A binder for this site on the DUF4298 domain-containing protein from Bacteroidota has to cover greasy side chains that lie among charged ones. Burying the former is generally favorable, but taking water away from the latter is costly unless they get polar partners in return. Here a nanobody was edited against that mostly helical surface. All structures and outcomes are computed estimates, not measurements.

Target sequence: MSKEKEILEIERIKESLEYHFDKYKEYKSDAKNASRKKDRDRASDNMVTHAKFIENELYNPLVNSTISNGGQFQFESFWRYVESDLPDYLSKIEALLDQQKSEEEEKKD

Starting nanobody: EVQLVESGGGLVQAGESLRLSCAASGSDPRFFGVGWYRQPPGKQREGVAAITLADNLLYAESVKGRFAISKANAKNTVYLQMNSLRPEDTAVYYCKVSLPGEDYWGQGTQVTVSS

Predicted complex (target, then binder):
């Protein structure tokens, strides 16, 4: 994959994470607060769907090493702390993007 | 609230096998991850094997090829098949399940492997 295609894929990953994290938080709130069990169950299912997208994006090799710190996608506490940790991961992905775009600009000149 | 009960530990000789079970009970649990951890004597607790939310299988390097994690969703049960056991596998083994914002741990089951 070319460097330009890698940059575009990392941008896609960042946008996907932002979208699915917003939806995960929305459905987590609905799963707790909806008055009918049917609505809570549906919200829980939707929450899980978005959480799976989050996990799959974080396992992508283009970003995983930047955020995992040598294997930090370990099984101990990710989902316990996702709401505080994921914003930090997004900042690291943005920094990765900035670095890669700067390197690609230098190569073209 | 989720309660976890481990079973299947014991004393075995090096080279033998054990199968650990972890039965989960409680309200309608949508687990975001299930796993096995162990605490060897005098050491910190360490991860052994896990099944993630998206069904990825994770193993500590020291157990790859010897241990196999599985789950039976209809029974709310997680298993750890431990083959070719070694004295360094001696530990208290804990199961853990993860939910959004919360982790639940079992009480632990002792595995002792003698040479």
């Amino acid at each position: 994959m070319s460097k330009e295609k890698e940059i575009l894929e990392i941008e896609r990953i960042k946008e996907s994470l932002e979208y699915h994290f917003d939806k995960y938080k929305e459905y987590k709130s609905d799963a707790k607060n909806a008055s009918r069990k049917k609505d809570r169950d549906r919200a829980s299912d939707n929450m899980v769907t978005h959480a799976k997208f989050i996990e799959n994006e974080l396992y992508n090799p283009l970003v995983n090493s930047t955020i995992s710190n040598g294997g930090q996608f370990q099984f101990e506490s990710f989902w316990r702390y996702v709401e505080s940790d994921l914003p930090d991961y997004l900042s690291k992905i943005e920094a990765l993007l900035d670095q890669q775009k700067s390197e690609e600009e230098e190569k073209k000149d | 609230e989720v309660q976890l009960v481990e079973s299947g530990g014991g004393l075995v000789q090096a080279g033998e096998s054990l199968r650990l079970s972890c039965a989960a009970s409680g309200s309608d649990p949508r687990f975001f991850g299930v796993g096995w951890y162990r605490q060897p004597p005098g050491k910190q607790r360490e991860g052994v094997a896990a099944i993630t939310l998206a069904d990825n299988l994770l193993y500590a390097e020291s157990v790859k090829g010897r241990f196999a994690i599985s789950k039976a969703n209809a029974k709310n049960t997680v298993y750890l098949q431990m083959n070719s056991l070694r004295p360094e596998d001696t530990a208290v083994y804990y199961c853990k399940v993860s939910l959004p914002g919360e982790d639940y741990w079992g009480q632990g089951t002792q595995v002792t492997v003698s040479s």

Numbering runs sequentially along each chain, not by an antibody scheme, and residues belong to the nanobody unless assigned to the target. Each variant was built on and compared with the parent, the best design up to that point.

The first variant was Leu53→Phe/Gly101→Thr. Leu53, in the binding loop CDR2, rested against target Ala51, Lys52 and Trp79, while Gly101 in CDR3 made a backbone hydrogen bond with that tryptophan. As a result of these edits, predicted affinity fell. Phe53 kept target Ala51 but exchanged the other two for target Phe78, and Thr101 lost the backbone bond. Both positions thus let go of target Trp79, a plausible cause.

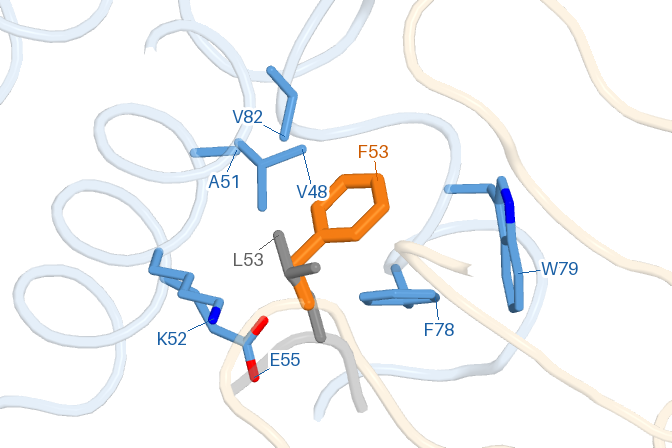
Leu53→Phe near target Ala51, Phe78 and Trp79, with the old side chain gray, the new one orange and target residues blue. Throughout, dashed lines are the polar contacts of just the one model drawn; the discussion ignores those that don't recur across predictions.

Phe32→Trp/Glu102→Trp changed a CDR1 ring lying against target Tyr24, Met47, Val48, Ala51 and Trp79, and a CDR3 residue that grazed target Arg80. This variant was predicted to bind about as strongly as the parent, which was kept. Trp32 touched the same residues and Trp102 found no steady partner, so the extra bulk apparently added little.

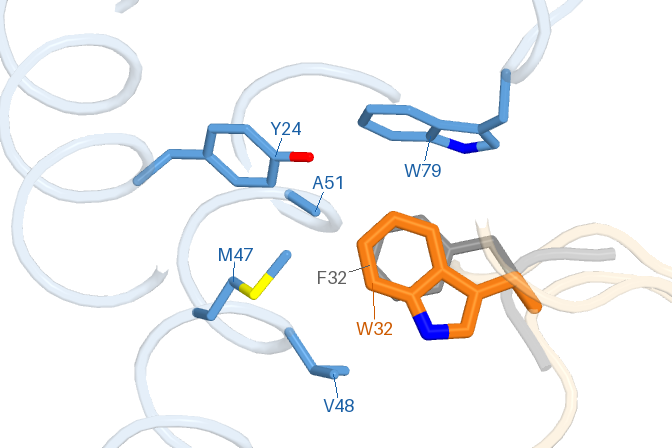
Phe32→Trp among target Tyr24, Met47, Val48, Ala51 and Trp79.

Leu58→Gly/Asp103→Pro replaced a CDR2 contact with target Phe75 and a CDR3 contact with target Arg80. The pair rendered the nanobody a weaker binder in the prediction. Gly58 only brushed target Phe73 and Phe75, and Pro103 had no lasting contact. Either loss could have been responsible.

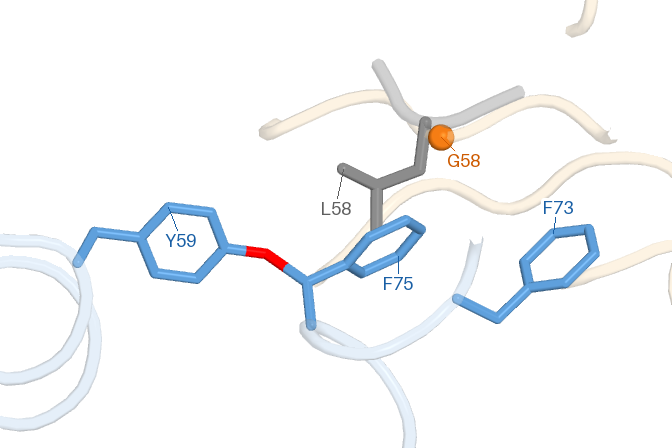
Leu58→Gly beside target Tyr59, Phe73 and Phe75.

Asp103→Glu lengthened the acid lying against target Arg80 by one carbon. Computed affinity went up, and this variant became the parent. Glu103 formed a salt bridge with the arginine, probably because the longer side chain brought the opposite charges within reach. Elsewhere, framework Tyr37 gained a hydrogen bond to target Glu76, while Ala50 and Leu58 came away from target Phe75.

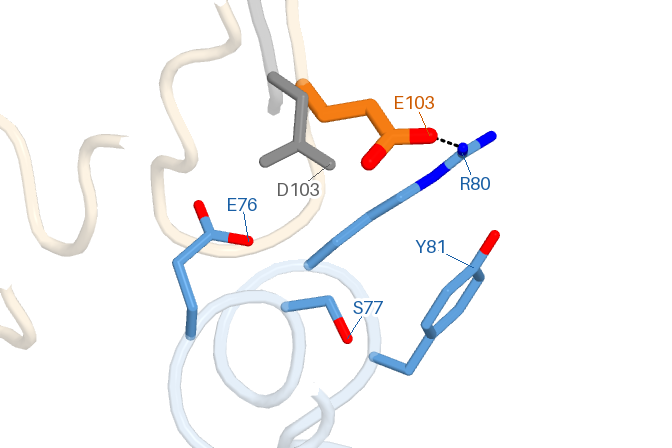
Asp103→Glu near target Glu76, Ser77 and Arg80.

Leu53→Ile/Pro100→Arg altered the leucine on target Ala51, Lys52 and Trp79, along with a CDR3 proline that skimmed target Tyr24, Lys28 and Trp79. There was reason to expect weaker binding. The nanobody shifted, with Ile53 against target Val48 and Ala51 and Arg100 hydrogen-bonded to target Ser44. Position 53 also lost its backbone bond to target Glu55, though either edit might have driven the move.

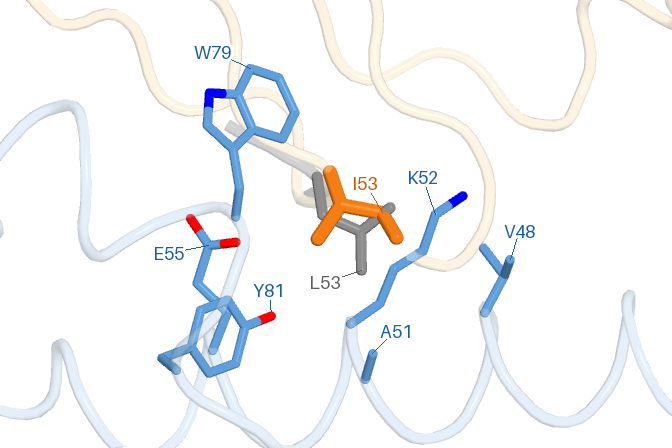
Leu53→Ile near target Val48, Ala51, Glu55 and Trp79.

Tyr59→His/Ser98→Pro involved two hydrogen-bonding residues: Tyr59 in CDR2 reached target Gln72 through its backbone, and Ser98 in CDR3 held both the backbone and side chain of target Glu76. With these edits, much of the predicted affinity was lost. Both sets of bonds disappeared, Pro98 leaned on target Phe78, and Phe32 lost much of its packing. Proline cannot donate a hydrogen bond, which may have contributed.

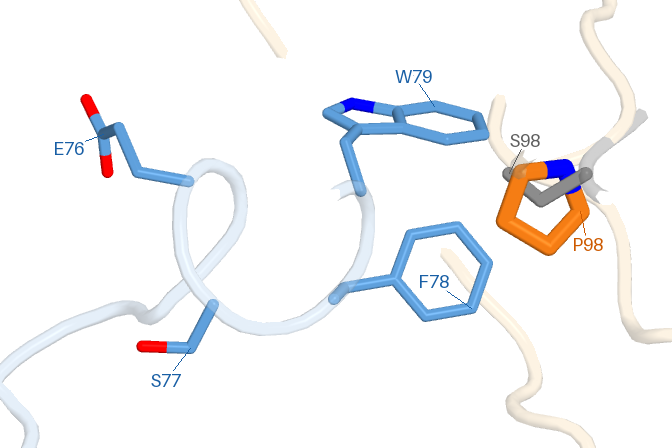
Ser98→Pro beside target Glu76, Ser77, Phe78 and Trp79.

Thr52→Val/Ser98→Arg replaced a CDR2 threonine hydrogen-bonded to target Glu55 and the serine bonded to target Glu76. The variant was expected to bind far less strongly. Val52 touched target Glu55 and Tyr59 but had no hydroxyl to offer, and Arg98 lay against target Trp79 and Arg80. Lost hydrogen bonds and neighboring positive charges were both likely costs.

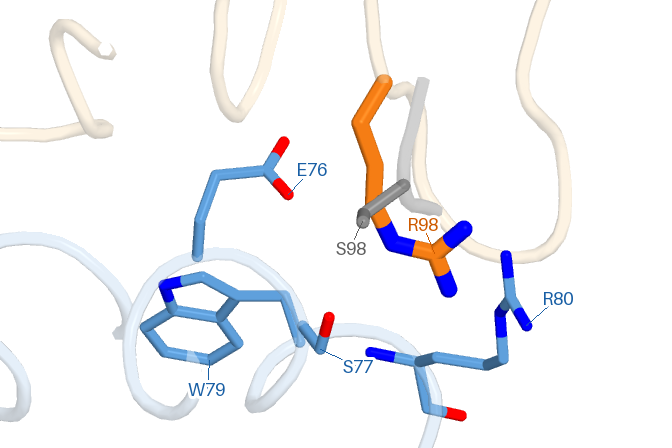
Ser98→Arg near target Glu76, Trp79 and Arg80.

Ala50→Gln put a longer, polar side chain at a CDR2 position touching target Phe73 and Glu76. It left the nanobody about equally potent in modelled binding and was not carried forward. Gln50 kept only the phenylalanine contact. Pro100 gained packing on target Lys28 and Met47 while Lys96 lost a salt bridge to target Glu76, so the changes may have cancelled out.

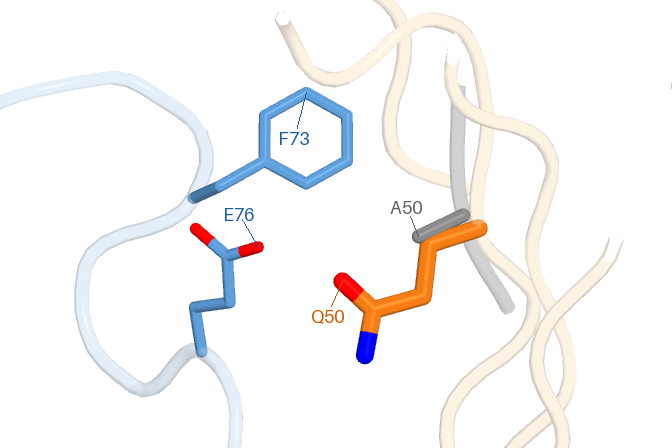
Ala50→Gln beside target Phe73 and Glu76.

Pro100→Arg, on its own, replaced the proline lightly touching target Tyr24, Lys28 and Trp79. Computed affinity went down. Arg100 made salt bridges with target Asp41 and Asp45, but the nanobody moved, separating Phe32 from target Met47 and breaking the bond from Tyr37 to target Glu76. The new charge pairs apparently did not repay that disruption.

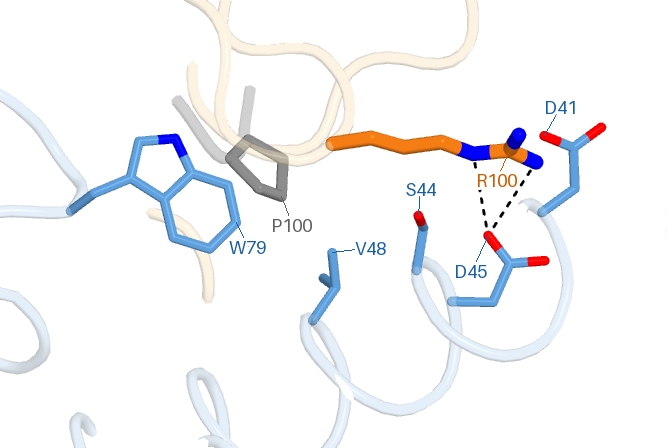
Pro100→Arg near target Asp41, Ser44 and Asp45, with the parent laid onto the new pose.

Ala50→Met/Asn56→Arg edited CDR2 twice. Ala50 touched target Phe73 and Glu76, while Asn56 hydrogen-bonded to target Glu55 and lay against target Tyr59. There were grounds to expect stronger binding, and both edits entered the parent. Arg56 kept the tyrosine contact, formed a salt bridge with target Glu55 and hydrogen-bonded to the target's own Asn56. Met50 rested on target Phe73. The charge pair is an appealing explanation, although the methionine may have helped too.

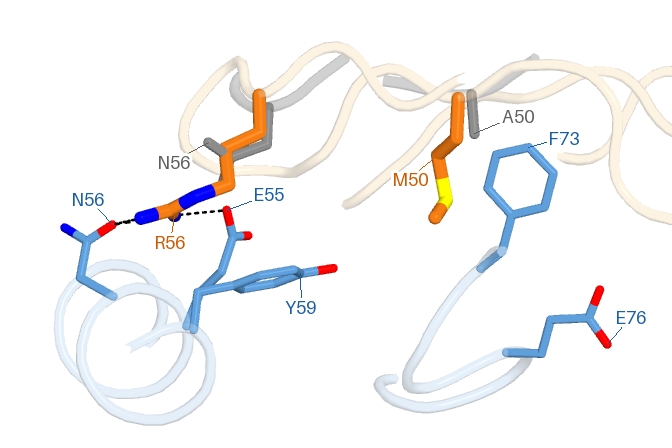
Asn56→Arg and Ala50→Met with target Glu55, Asn56, Tyr59 and Phe73.

Arg30→Asn/Gly101→Lys changed a CDR1 arginine that paired with target Asp45 and touched target Val48, plus the glycine bonded to target Trp79. Predicted affinity dropped as a result. Asn30 traded the salt bridge for a hydrogen bond to target Ser44. Lys101 lost the backbone bond and paired with target Glu83, but also approached target Lys28, whose like charge may have offset that gain.

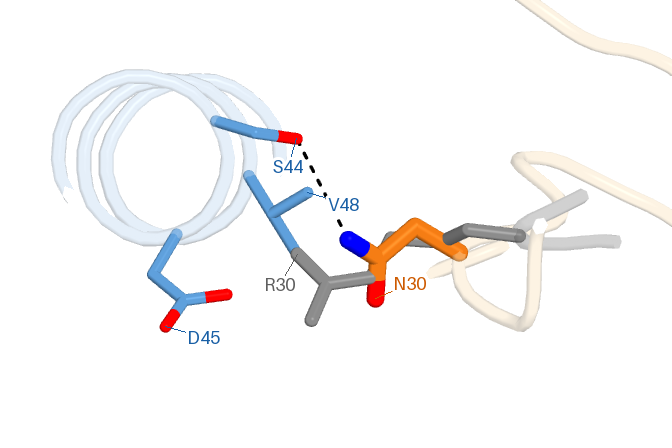
Arg30→Asn near target Ser44, Asp45 and Val48.

Arg56→Ser shortened the side chain that spanned target Glu55, Asn56 and Tyr59. By the prediction, this variant probably bound less strongly. Ser56 made no consistent contact, presumably being too short. As a lone edit, it supported the idea that the arginine was doing useful work.

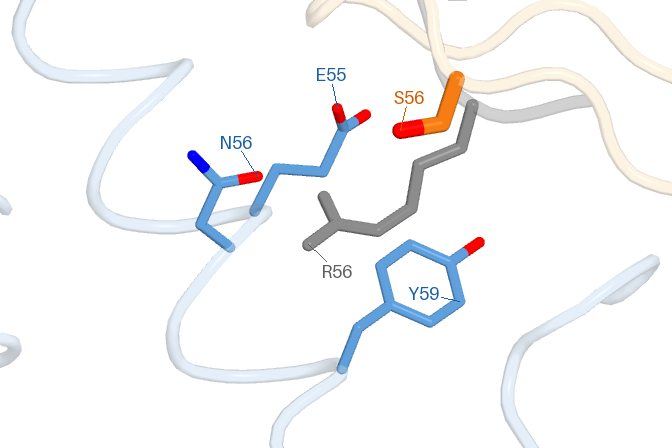
Arg56→Ser beside target Glu55, Asn56 and Tyr59.

Leu99→Phe/Glu102→Thr changed two CDR3 residues on the fringe of the interface, both grazing target Arg80 and Leu99 also grazing target Trp79. The pair made the nanobody a more potent binder in the model, and both edits were kept. The new residues touched the target just as lightly, and some packing elsewhere was lost, so the contacts do not explain the improvement.

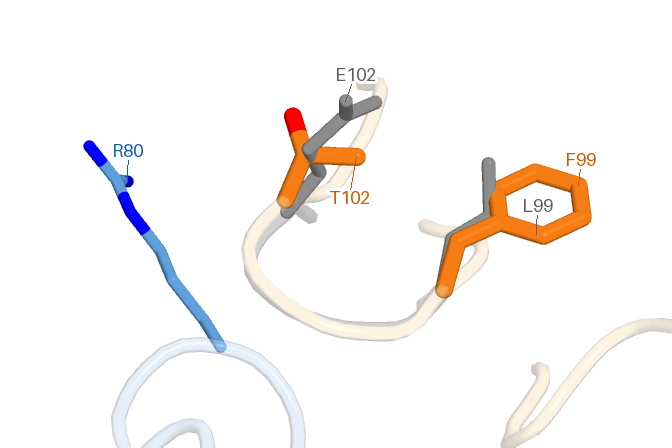
Leu99→Phe and Glu102→Thr near target Arg80.

Leu53→Phe was then tried alone, at the position nestled against target Ala51, Lys52 and Trp79. Computed affinity went sharply down. Yet Phe53 retained those neighbors and the backbone bond to target Glu55, and even added target Val48. The contacts offer no clear cause, though a rigid ring may fit this spot less comfortably than leucine.

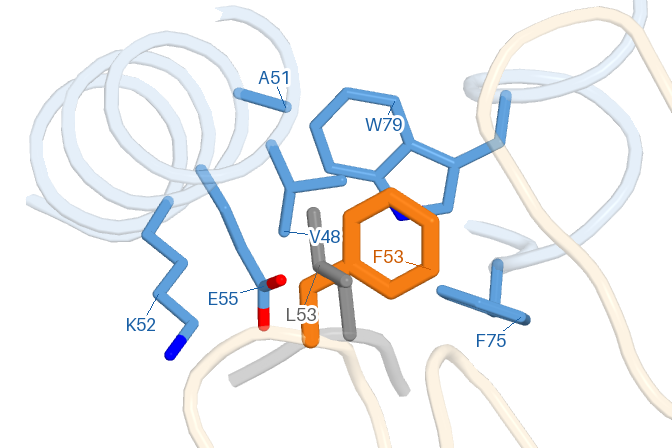
Leu53→Phe among target Val48, Ala51, Lys52 and Trp79.

Glu103→His replaced the acid that formed a salt bridge with target Arg80 and a hydrogen bond with target Ser77. There was reason to expect much weaker binding. His103 had no stable hold on the target. Shorter than glutamate and usually neutral, histidine likely lacked both the reach and the charge for this position.

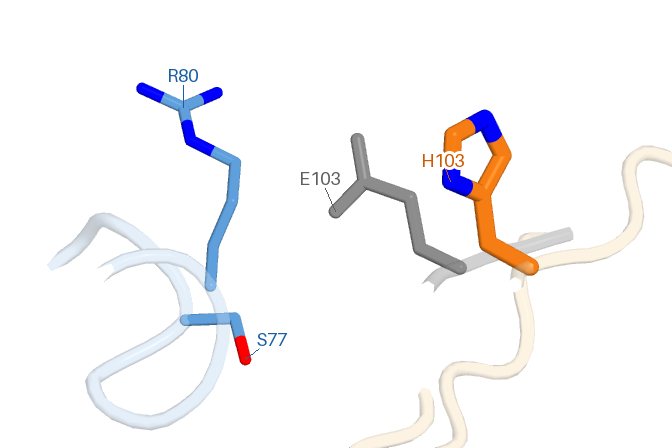
Glu103→His beside target Ser77 and Arg80.

Arg30→Val/Leu53→Val shortened the arginine paired with target Asp45 and the leucine on target Ala51, Lys52 and Trp79. The result was a loss of predicted affinity. Val30 touched target Val48 but could not form a salt bridge, whereas Val53 kept the leucine's partners. That suggests the missing charge mattered, although the two effects were not separated.

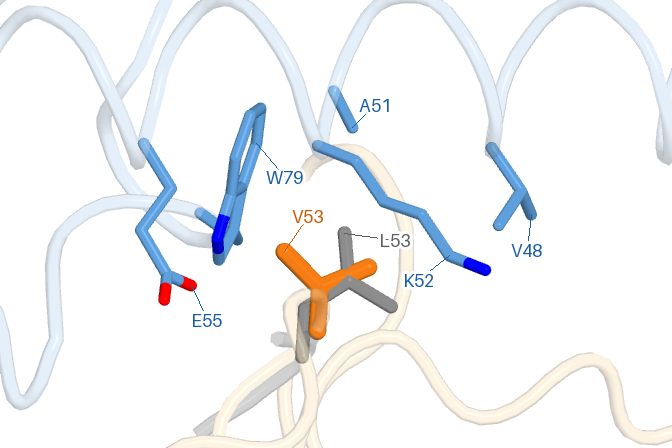
Leu53→Val near target Ala51, Lys52, Glu55 and Trp79.

Tyr59→Phe/Pro100→Ser altered a tyrosine that now only brushed target Phe75 and a proline seated against target Lys28 and Met47. The variant was predicted to bind far more weakly. Ser100 merely skimmed target Lys28 and Glu83, and the bonds from Gly101 to target Trp79 and from Glu103 to target Ser77 vanished. Proline's rigidity may have been holding CDR3 in shape, though the tyrosine edit could share the blame.

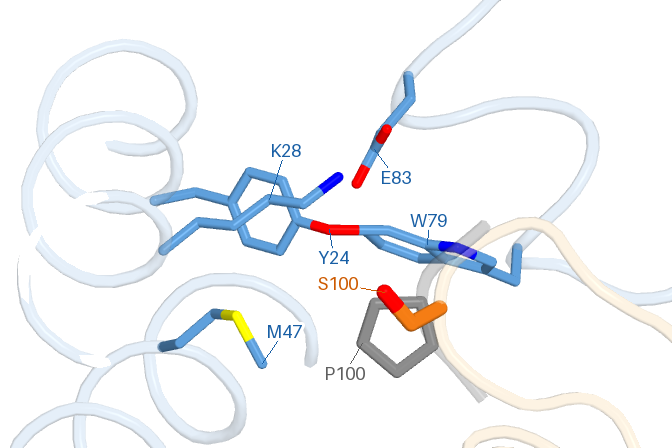
Pro100→Ser near target Lys28, Met47, Trp79 and Glu83.

Phe32→Tyr/Arg56→Pro changed the ring on target Met47, Val48, Ala51 and Trp79, and the arginine on target Glu55, Asn56 and Tyr59. Together they rendered the nanobody far less potent in modelled binding. It could not be placed reliably on the target, so its contacts are unknown. A hydroxyl in a greasy patch and a proline in place of a salt bridge are both plausible liabilities.

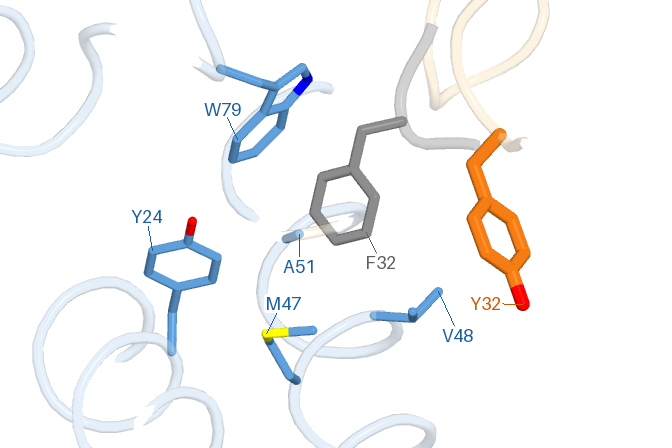
Phe32→Tyr near target Met47, Val48, Ala51 and Trp79, with the variant laid onto the parent's pose.

The best design overall carried Ala50→Met/Asn56→Arg/Leu99→Phe/Glu102→Thr/Asp103→Glu. It was predicted to bind far better than the starting nanobody, with a confidently modelled interface.

Final sequence: EVQLVESGGGLVQAGESLRLSCAASGSDPRFFGVGWYRQPPGKQREGVAMITLADRLLYAESVKGRFAISKANAKNTVYLQMNSLRPEDTAVYYCKVSFPGTEYWGQGTQVTVSS

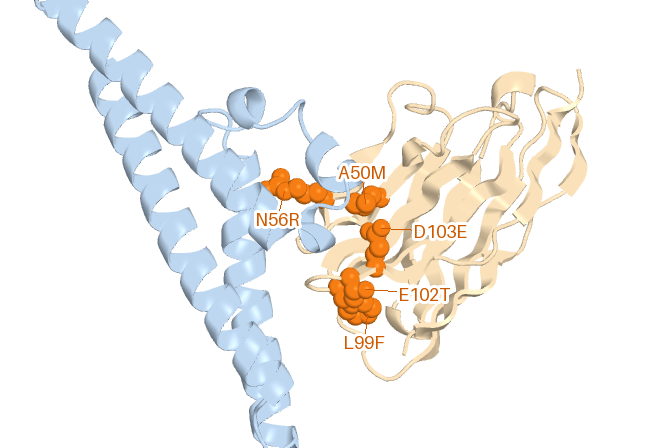
The final complex, with the target pale blue, the nanobody pale orange and side chains that differ from the start as orange spheres.

For this target, the predictions favor a hydrophobic center with well-matched charges around it. Phe32 and Leu53 cover the patch around target Ala51 and Trp79, while Tyr37, Met50 and Leu58 gather on target Phe75. Position 32 appeared to tolerate tryptophan, but every variant that replaced Leu53 fared worse. The favored charges sit on long side chains: Glu103 for target Arg80, Arg56 for target Glu55 and probably Arg30 for target Asp45. Target Glu55 also takes hydrogen bonds from Thr52 and the CDR2 backbone, and Pro100 and Gly101 seem to keep CDR3 placed for its backbone bond to target Trp79. Phe99 and Thr102 were favored as a pair, for reasons that remain unclear.

The predictions argue against phenylalanine at position 53, arginine at 100 and stripping the charge from 56 or 103. Less directly, they caution against positive charges near target Arg80 or Lys28, and against prolines in place of polar contacts. A new salt bridge looks most promising when it forms without moving the nanobody out of its pose.